The target is a DUF6497 family protein from Alloyangia pacifica.

Target sequence: MTPGLATAQEESAVAVPSGMPVTFYEALAESATVQRFRFLAPQIGGAAPRSFDEVAADMQHLCDSFALPRVGQSGVIPELIVISFMAEPVDAGVMSPEIRQYFEAYSPRNGACVWEAF

Starting minibinder sequence: MSRREKLMEIAKKSKKLQNEARMMPEEERIKKAKELLSEMGISPEDPDAKAFLELVSEGDIEDFPFFLKWFEIFKKLFKKFEKKLKKEEKKQ

Computed backbone of the complex, before any changes:
Amino acid sequence: MTPGLATAQEESAVAVPSGMPVTFYEALAESATVQRFRFLAPQIGGAAPRSFDEVAADMQHLCDSFALPRVGQSGVIPELIVISFMAEPVDAGVMSPEIRQYFEAYSPRNGACVWEAF
Amino acid sequence: MSRREKLMEIAKKSKKLQNEARMMPEEERIKKAKELLSEMGISPEDPDAKAFLELVSEGDIEDFPFFLKWFEIFKKLFKKFEKKLKKEEKKQ
Repeated sequence: MTPGLATAQEESAVAVPSGMPVTFYEALAESATVQRFRFLAPQIGGAAPRSFDEVAADMQHLCDSFALPRVGQSGVIPELIVISFMAEPVDAGVMSPEIRQYFEAYSPRNGACVWEAF
Repeated sequence: MSRREKLMEIAKKSKKLQNEARMMPEEERIKKAKELLSEMGISPEDPDAKAFLELVSEGDIEDFPFFLKWFEIFKKLFKKFEKKLKKEEKKQ
């Protein structure tokens, strides 16, 4: 059997349109109507961070291809799905102002994530 | 430029500012927020504009609650901007 490190990376790694490395971190039921999916994306931090504009399409993709199938399995469809990127692991609810995080919200409709324009 | 394109442009500017505000000094965040309100034709005396500027000036708030408050306040501002654009279209 191969070492668990390689297997863990393959299970956690998620392909996105920009090609940047993304790892699934956790899903949270923020409320009865809001579910949040958190991902590690180291390239949004560091010396030459990718901007929000550069990775916005990745977040849409993750909502459509990763989050939406998983909320459907639970049998409870949220009103809002939030996709989060973080440059480094941050515990939910902990202030970490030096660690870059991006957020985007979508409404699941007709089997797709509809971008909330505000 | 169509109404939908103008709405999309403002929405993208708001999302960019919301996600990048943490990396800005308070003075710069407030300046950019006022510029955004001006582009929308919304008075800084508008109650929702005041709430927006108060949120932008907050320094001790965790990222996710900040995102949610921005989302709720900006929805109101965005609807006002949409109504303004519809009115301007009819005057053309």

Every structure and binding outcome here comes from computation, and none is measured.

## Variant 1: F67L and K75E

In the binder's fourth helix, F67 lies against target V82, F103, E104 and A105, and K75 against target F118. Swapping both makes the modelled interaction much weaker than that of the starting design, which remains the current lead. L67 reaches only V82 and F103, E75 still touches F118, and binder F64 and F71 each lose a contact. Either reduced packing or the charge reversal could be responsible.

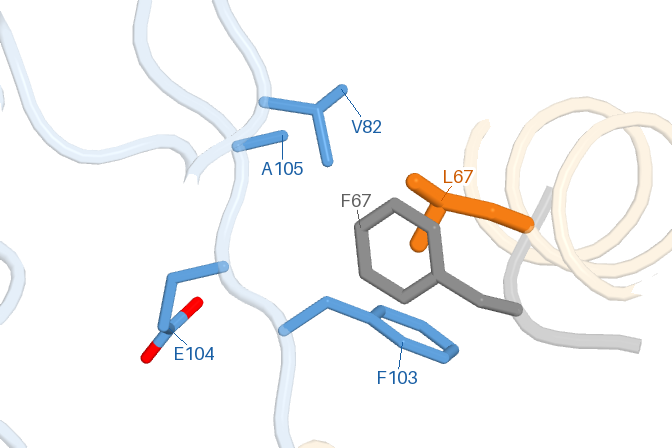
F67L with target V82, F103, E104 and A105; in all close-ups, the old side chain is gray, the new one orange and the target's residues blue. Each close-up shows one of several predicted models, with close polar atoms joined by dashes; some don't hold up in repeat predictions, and the text doesn't count them.

## Variant 2: D63Q and F64E

Also in helix 4, binder D63 hydrogen-bonds to target Q101 and touches F103, while binder F64 rests on target E30, R36, V82 and F103. Predicted affinity falls sharply. Q63 trades its partners for M95. E64 forms salt bridges with target R36 and R38, but leaves V82 and sits near the like-charged E30. The new ion pairs apparently cannot offset the lost ring and hydrogen bond.

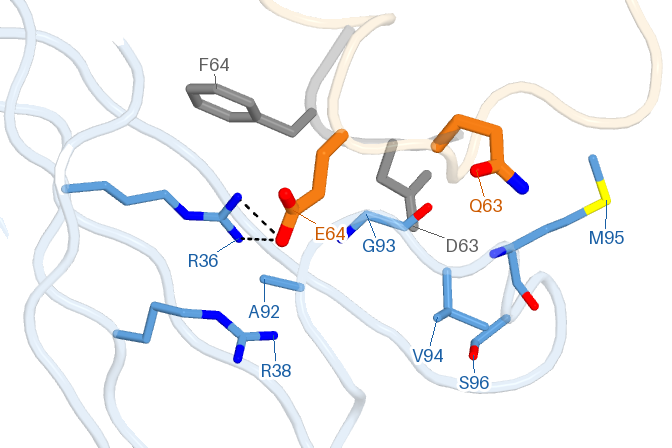
F64E and D63Q with target R36, R38 and A92 to S96.

## Variant 3: D63N and F64E

The binder's Q101 hydrogen-bond partner, D63, now becomes asparagine, and the F64 ring over target V82 and F103 again becomes glutamate. This variant also ranks far worse. N63 has no stable partner, and E64 pairs with target R36 but remains close to E30. Repulsion and lost packing are plausible causes, though neither swap is tested alone.

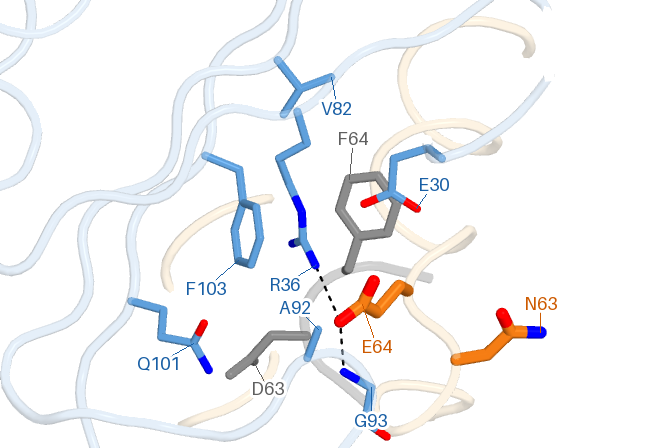
F64E and D63N with target E30, R36, V82, Q101 and F103.

## Variant 4: K15I and K75Y

Binder K15, in helix 1, touches target F52, W115 and A117, forms a salt bridge with E104 and hydrogen-bonds to the backbone of E116 and F118. Binder K75 also touches F118. The pair of swaps is predicted to be strongly deleterious. Y75 retains its contact, but I15 keeps only F52 and W115. Losing the lysine's polar network is the likelier cause, although the second swap may contribute.

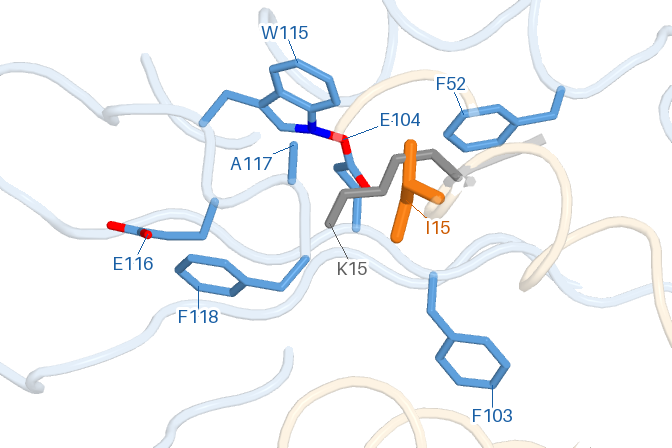
K15I with target F52, E104 and W115 to F118.

## Variant 5: R22V

Binder R22, in the loop after helix 1, leans on target P97. With valine there, the design underperforms in silico. V22 makes no lasting target contact, probably because it is too short to reach the proline.

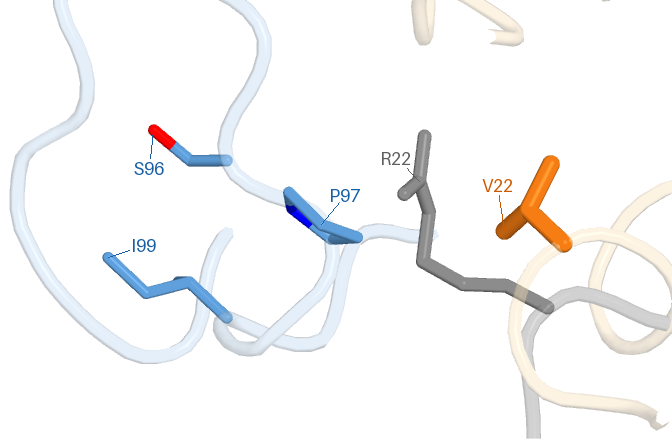
R22V with target S96, P97 and I99.

## Variant 6: M23W and E62Y

Both binder positions lie in loops, M23 against target R100 and E62 against target G93 and M95. The modelled interaction gets weaker. W23 stays on R100, whereas Y62 merely grazes M95. The loss may stem from position 62, but a poor fit of the bulky tryptophan cannot be excluded.

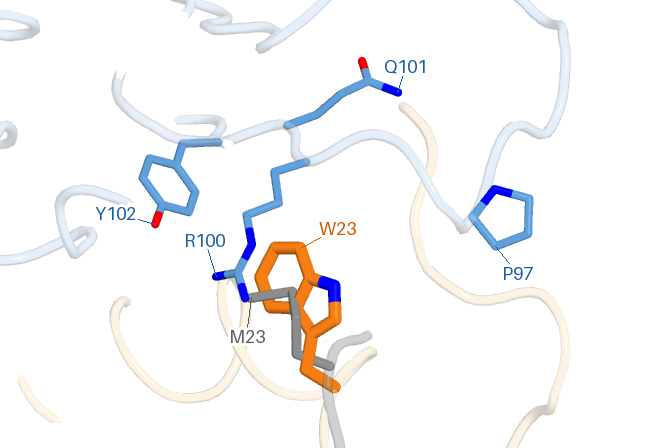
M23W with target P97, R100, Q101 and Y102.

## Variant 7: R22A and F64E

These swaps remove the binder's R22 contact with target P97 and its F64 ring from the patch around target V82 and F103. The result ranks far worse. Its placement on the target is too uncertain for contacts to be read. All three variants containing F64E do very poorly in silico, suggesting that the ring matters, though each carries a second swap.

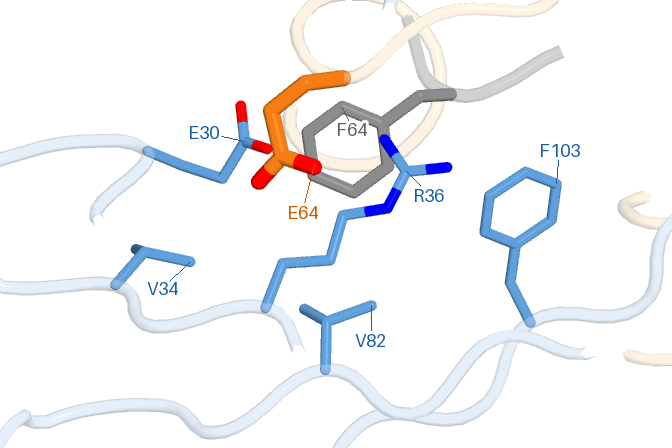
F64E with target E30, V34, R36, V82 and F103.

## Variant 8: M23Y

Binder M23, whose only partner is target R100, is replaced on its own. Predicted affinity rises, and this variant becomes the current lead. Y23 keeps the R100 contact and adds a hydrogen bond to the backbone of Q101. Tyrosine probably suits the site by combining a flat packing surface with a hydroxyl, which methionine and tryptophan lack.

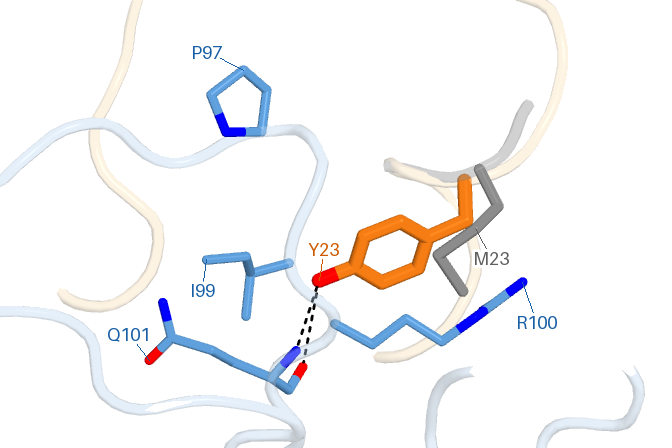
M23Y with target P97, I99, R100 and Q101.

## Variant 9: K16N and F71R

Binder K16, in helix 1, forms a salt bridge with target D53, and binder F71, in helix 4, covers target L80, A105, E116 and F118. The variant outperforms the current lead in silico, so both swaps are carried forward. N16 hydrogen-bonds to D53. R71 retains L80 and F118 and hydrogen-bonds to the backbone of F118, where the end of the target chain may suit a positive charge. Binder E20 also gains a salt bridge to target R100 and a hydrogen bond to Y102. Any of these changes could account for the gain.

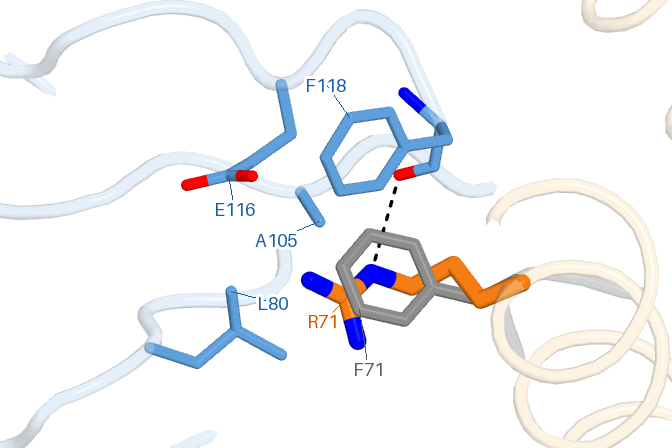
F71R with target L80, A105, E116 and F118.

## Variant 10: K15R and E62D

In the current lead, binder K15 pairs with target E104 and bonds to the E116 backbone, while binder E62 touches target G93 and V94. These charge-preserving swaps are predicted to be neutral and are not retained. R15 keeps the salt bridge and the packing on F52 and W115, and D62 shifts to M95. Binder positions 15 and 71 lose their backbone hydrogen bonds, so those may matter less than the E104 pairing.

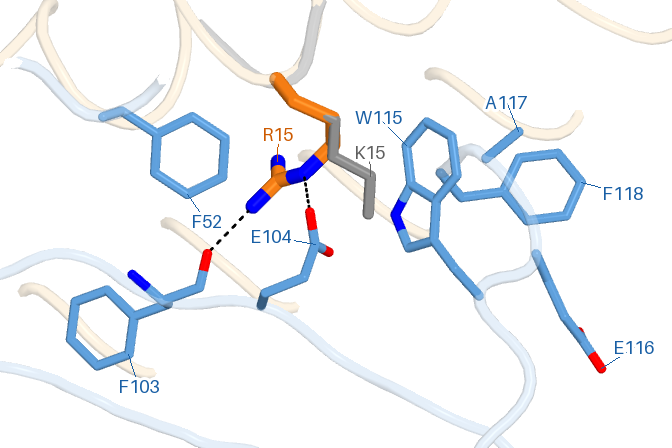
K15R with target F52, E104 and W115 to F118.

## Variant 11: E62K

This swap reverses the charge of binder E62, beside target G93 and V94. The design ranks worse. K62 touches M95 instead, as D62 does in the neutral variant 10, so contacts alone do not explain the drop. The position may prefer a negative charge, although no ion pair is evident.

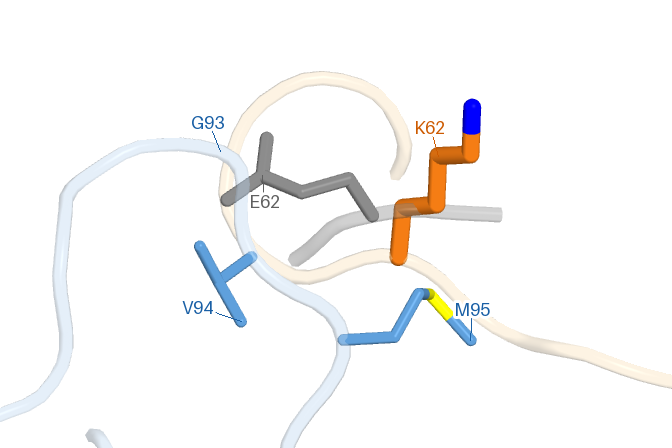
E62K with target G93, V94 and M95.

## Variant 12: N16S and F78Y

Binder N16 hydrogen-bonds to target D53, and binder F78, in helix 4, sits against target A117 and F118. Together the swaps are predicted to be beneficial, and both enter the current lead. S16 and Y78 keep the same partners, and binder K12 newly touches target W115. A subtle improvement in fit is possible, but the contacts do not single out either swap.

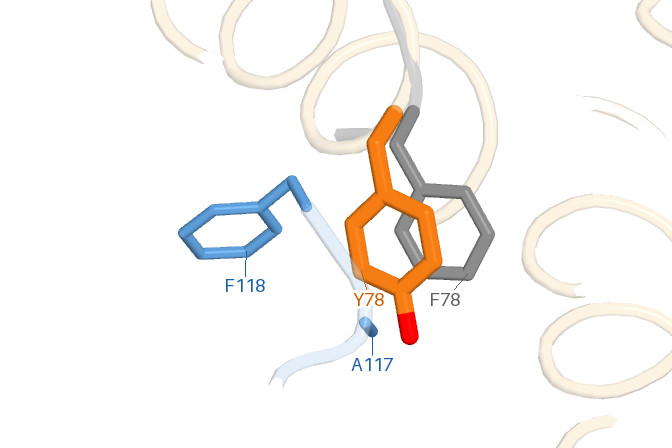
F78Y with target A117 and F118.

## Variant 13: A11Y

Binder A11, in helix 1, nestles against target W115 and A117. Predicted affinity falls when it becomes tyrosine. Y11 additionally reaches F118, but binder K15 loses W115, A117 and its bond to the E116 backbone. The large ring seems to crowd the neighbouring lysine.

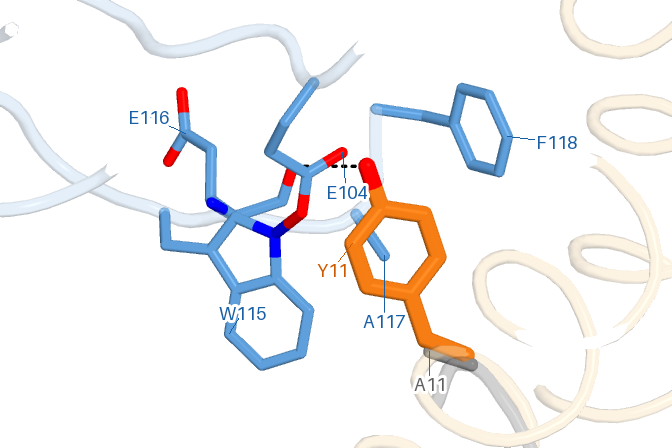
A11Y with target E104 and W115 to F118.

## Variant 14: F67M

Binder F67 now contacts target V82, F103 and E104. Methionine leaves the modelled interaction essentially unchanged and is not adopted. M67 keeps V82 and F103, while binder K15 gains target F118 and binder K12 loses W115. A ring therefore seems dispensable here. L67 has the same partners in variant 1, which hints that K75E contributes to that loss, although leucine may simply fit less well.

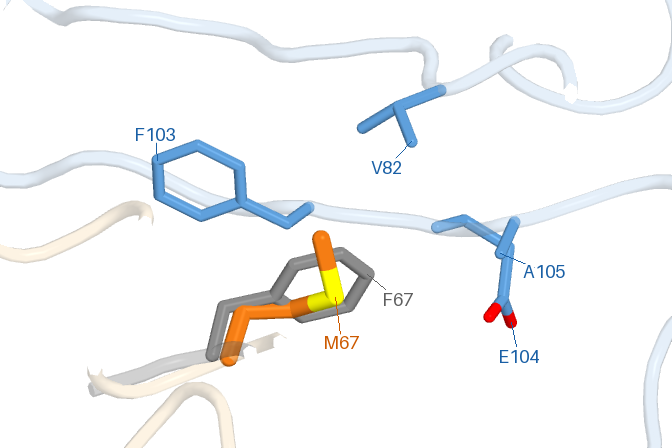
F67M with target V82, F103, E104 and A105.

## Variant 15: K15R and D63E

Binder K15 is the partner of target E104, and binder D63 hydrogen-bonds to target Q101 beside F103. Lengthening both gives a design that ranks about level with the current lead, which stays in place. R15 holds the salt bridge and bonds to the backbone of E116 and F118. E63 still touches Q101 and F103 but moves its hydrogen bond to the S96 backbone. Keeping both charges probably allows comparable interactions.

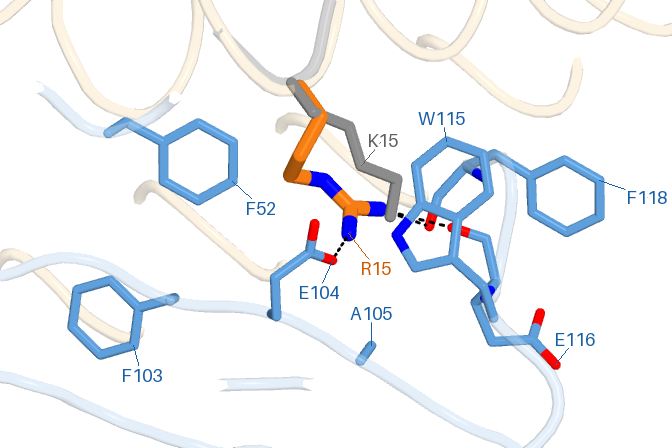
K15R with target F52, E104, W115, E116 and F118.

## Variant 16: Y23K and L36I

Binder Y23 lies on target R100 and bonds to the Q101 backbone, while binder L36, in helix 2, has no regular target contact. The variant underperforms in silico. K23 still touches R100 but bonds to the backbone of P97 and E98 instead, and I36 gains no partner. Binder K15 and S16 lose their hydrogen bonds to target E116 and D53. Removing the tyrosine is the likelier cause, though I36 could affect the binder's fold.

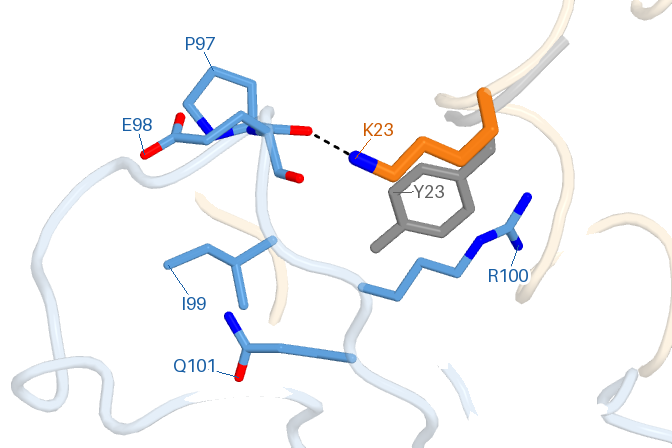
Y23K with target P97 to Q101.

## Variant 17: Q18S

Binder Q18, in helix 1, only brushes target F103. The swap is predicted to be neutral and is not kept. S18 has no persistent target contact, suggesting that the glutamine contributes little.

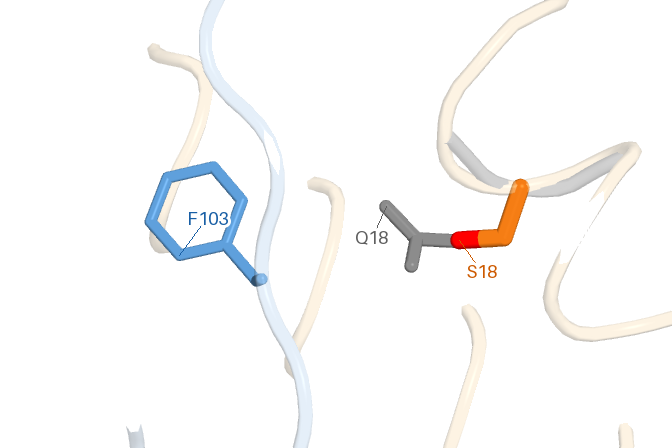
Q18S with target F103.

## What the predictions favor

The best design overall is variant 12, which carries K16S, M23Y, F71R and F78Y. It ranks far better than the start, and its interface is modelled with confidence.

Final sequence: MSRREKLMEIAKKSKSLQNEARYMPEEERIKKAKELLSEMGISPEDPDAKAFLELVSEGDIEDFPFFLKWREIFKKLYKKFEKKLKKEEKKQ

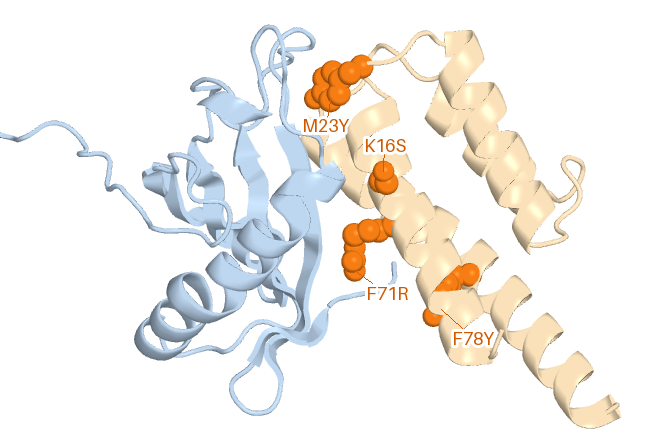
The final complex, with the target pale blue, the binder pale orange and side chains that differ from the start as orange spheres.

Along binder helix 1, the predictions favor a small residue at 11 and lysine or arginine at 15, whose long chain can pack on target F52 and W115 while pairing with E104. A short polar residue at 16 suffices for target D53. In the best design, binder N19 and E20 add hydrogen bonds around target Y102 and F103, though neither is varied. In the following loop, arginine at 22 reaches target P97, and tyrosine at 23, the only gain isolated to one swap, engages R100 and Q101.

Around helix 4, the predictions favor acidic residues at binder positions 62 and 63, phenylalanine at 64, and phenylalanine or methionine at 67 to cover target V82 and F103. Binder R71, F74, K75 and Y78 surround target F118, with R71 and Y78 supported only as parts of paired swaps.

The predictions argue against bulk at binder position 11, a short side chain at 22 and a positive charge at 62. On evidence from paired swaps, they also disfavor losing the charge at 15 or 63, replacing K75, and placing glutamate at 64, near target E30.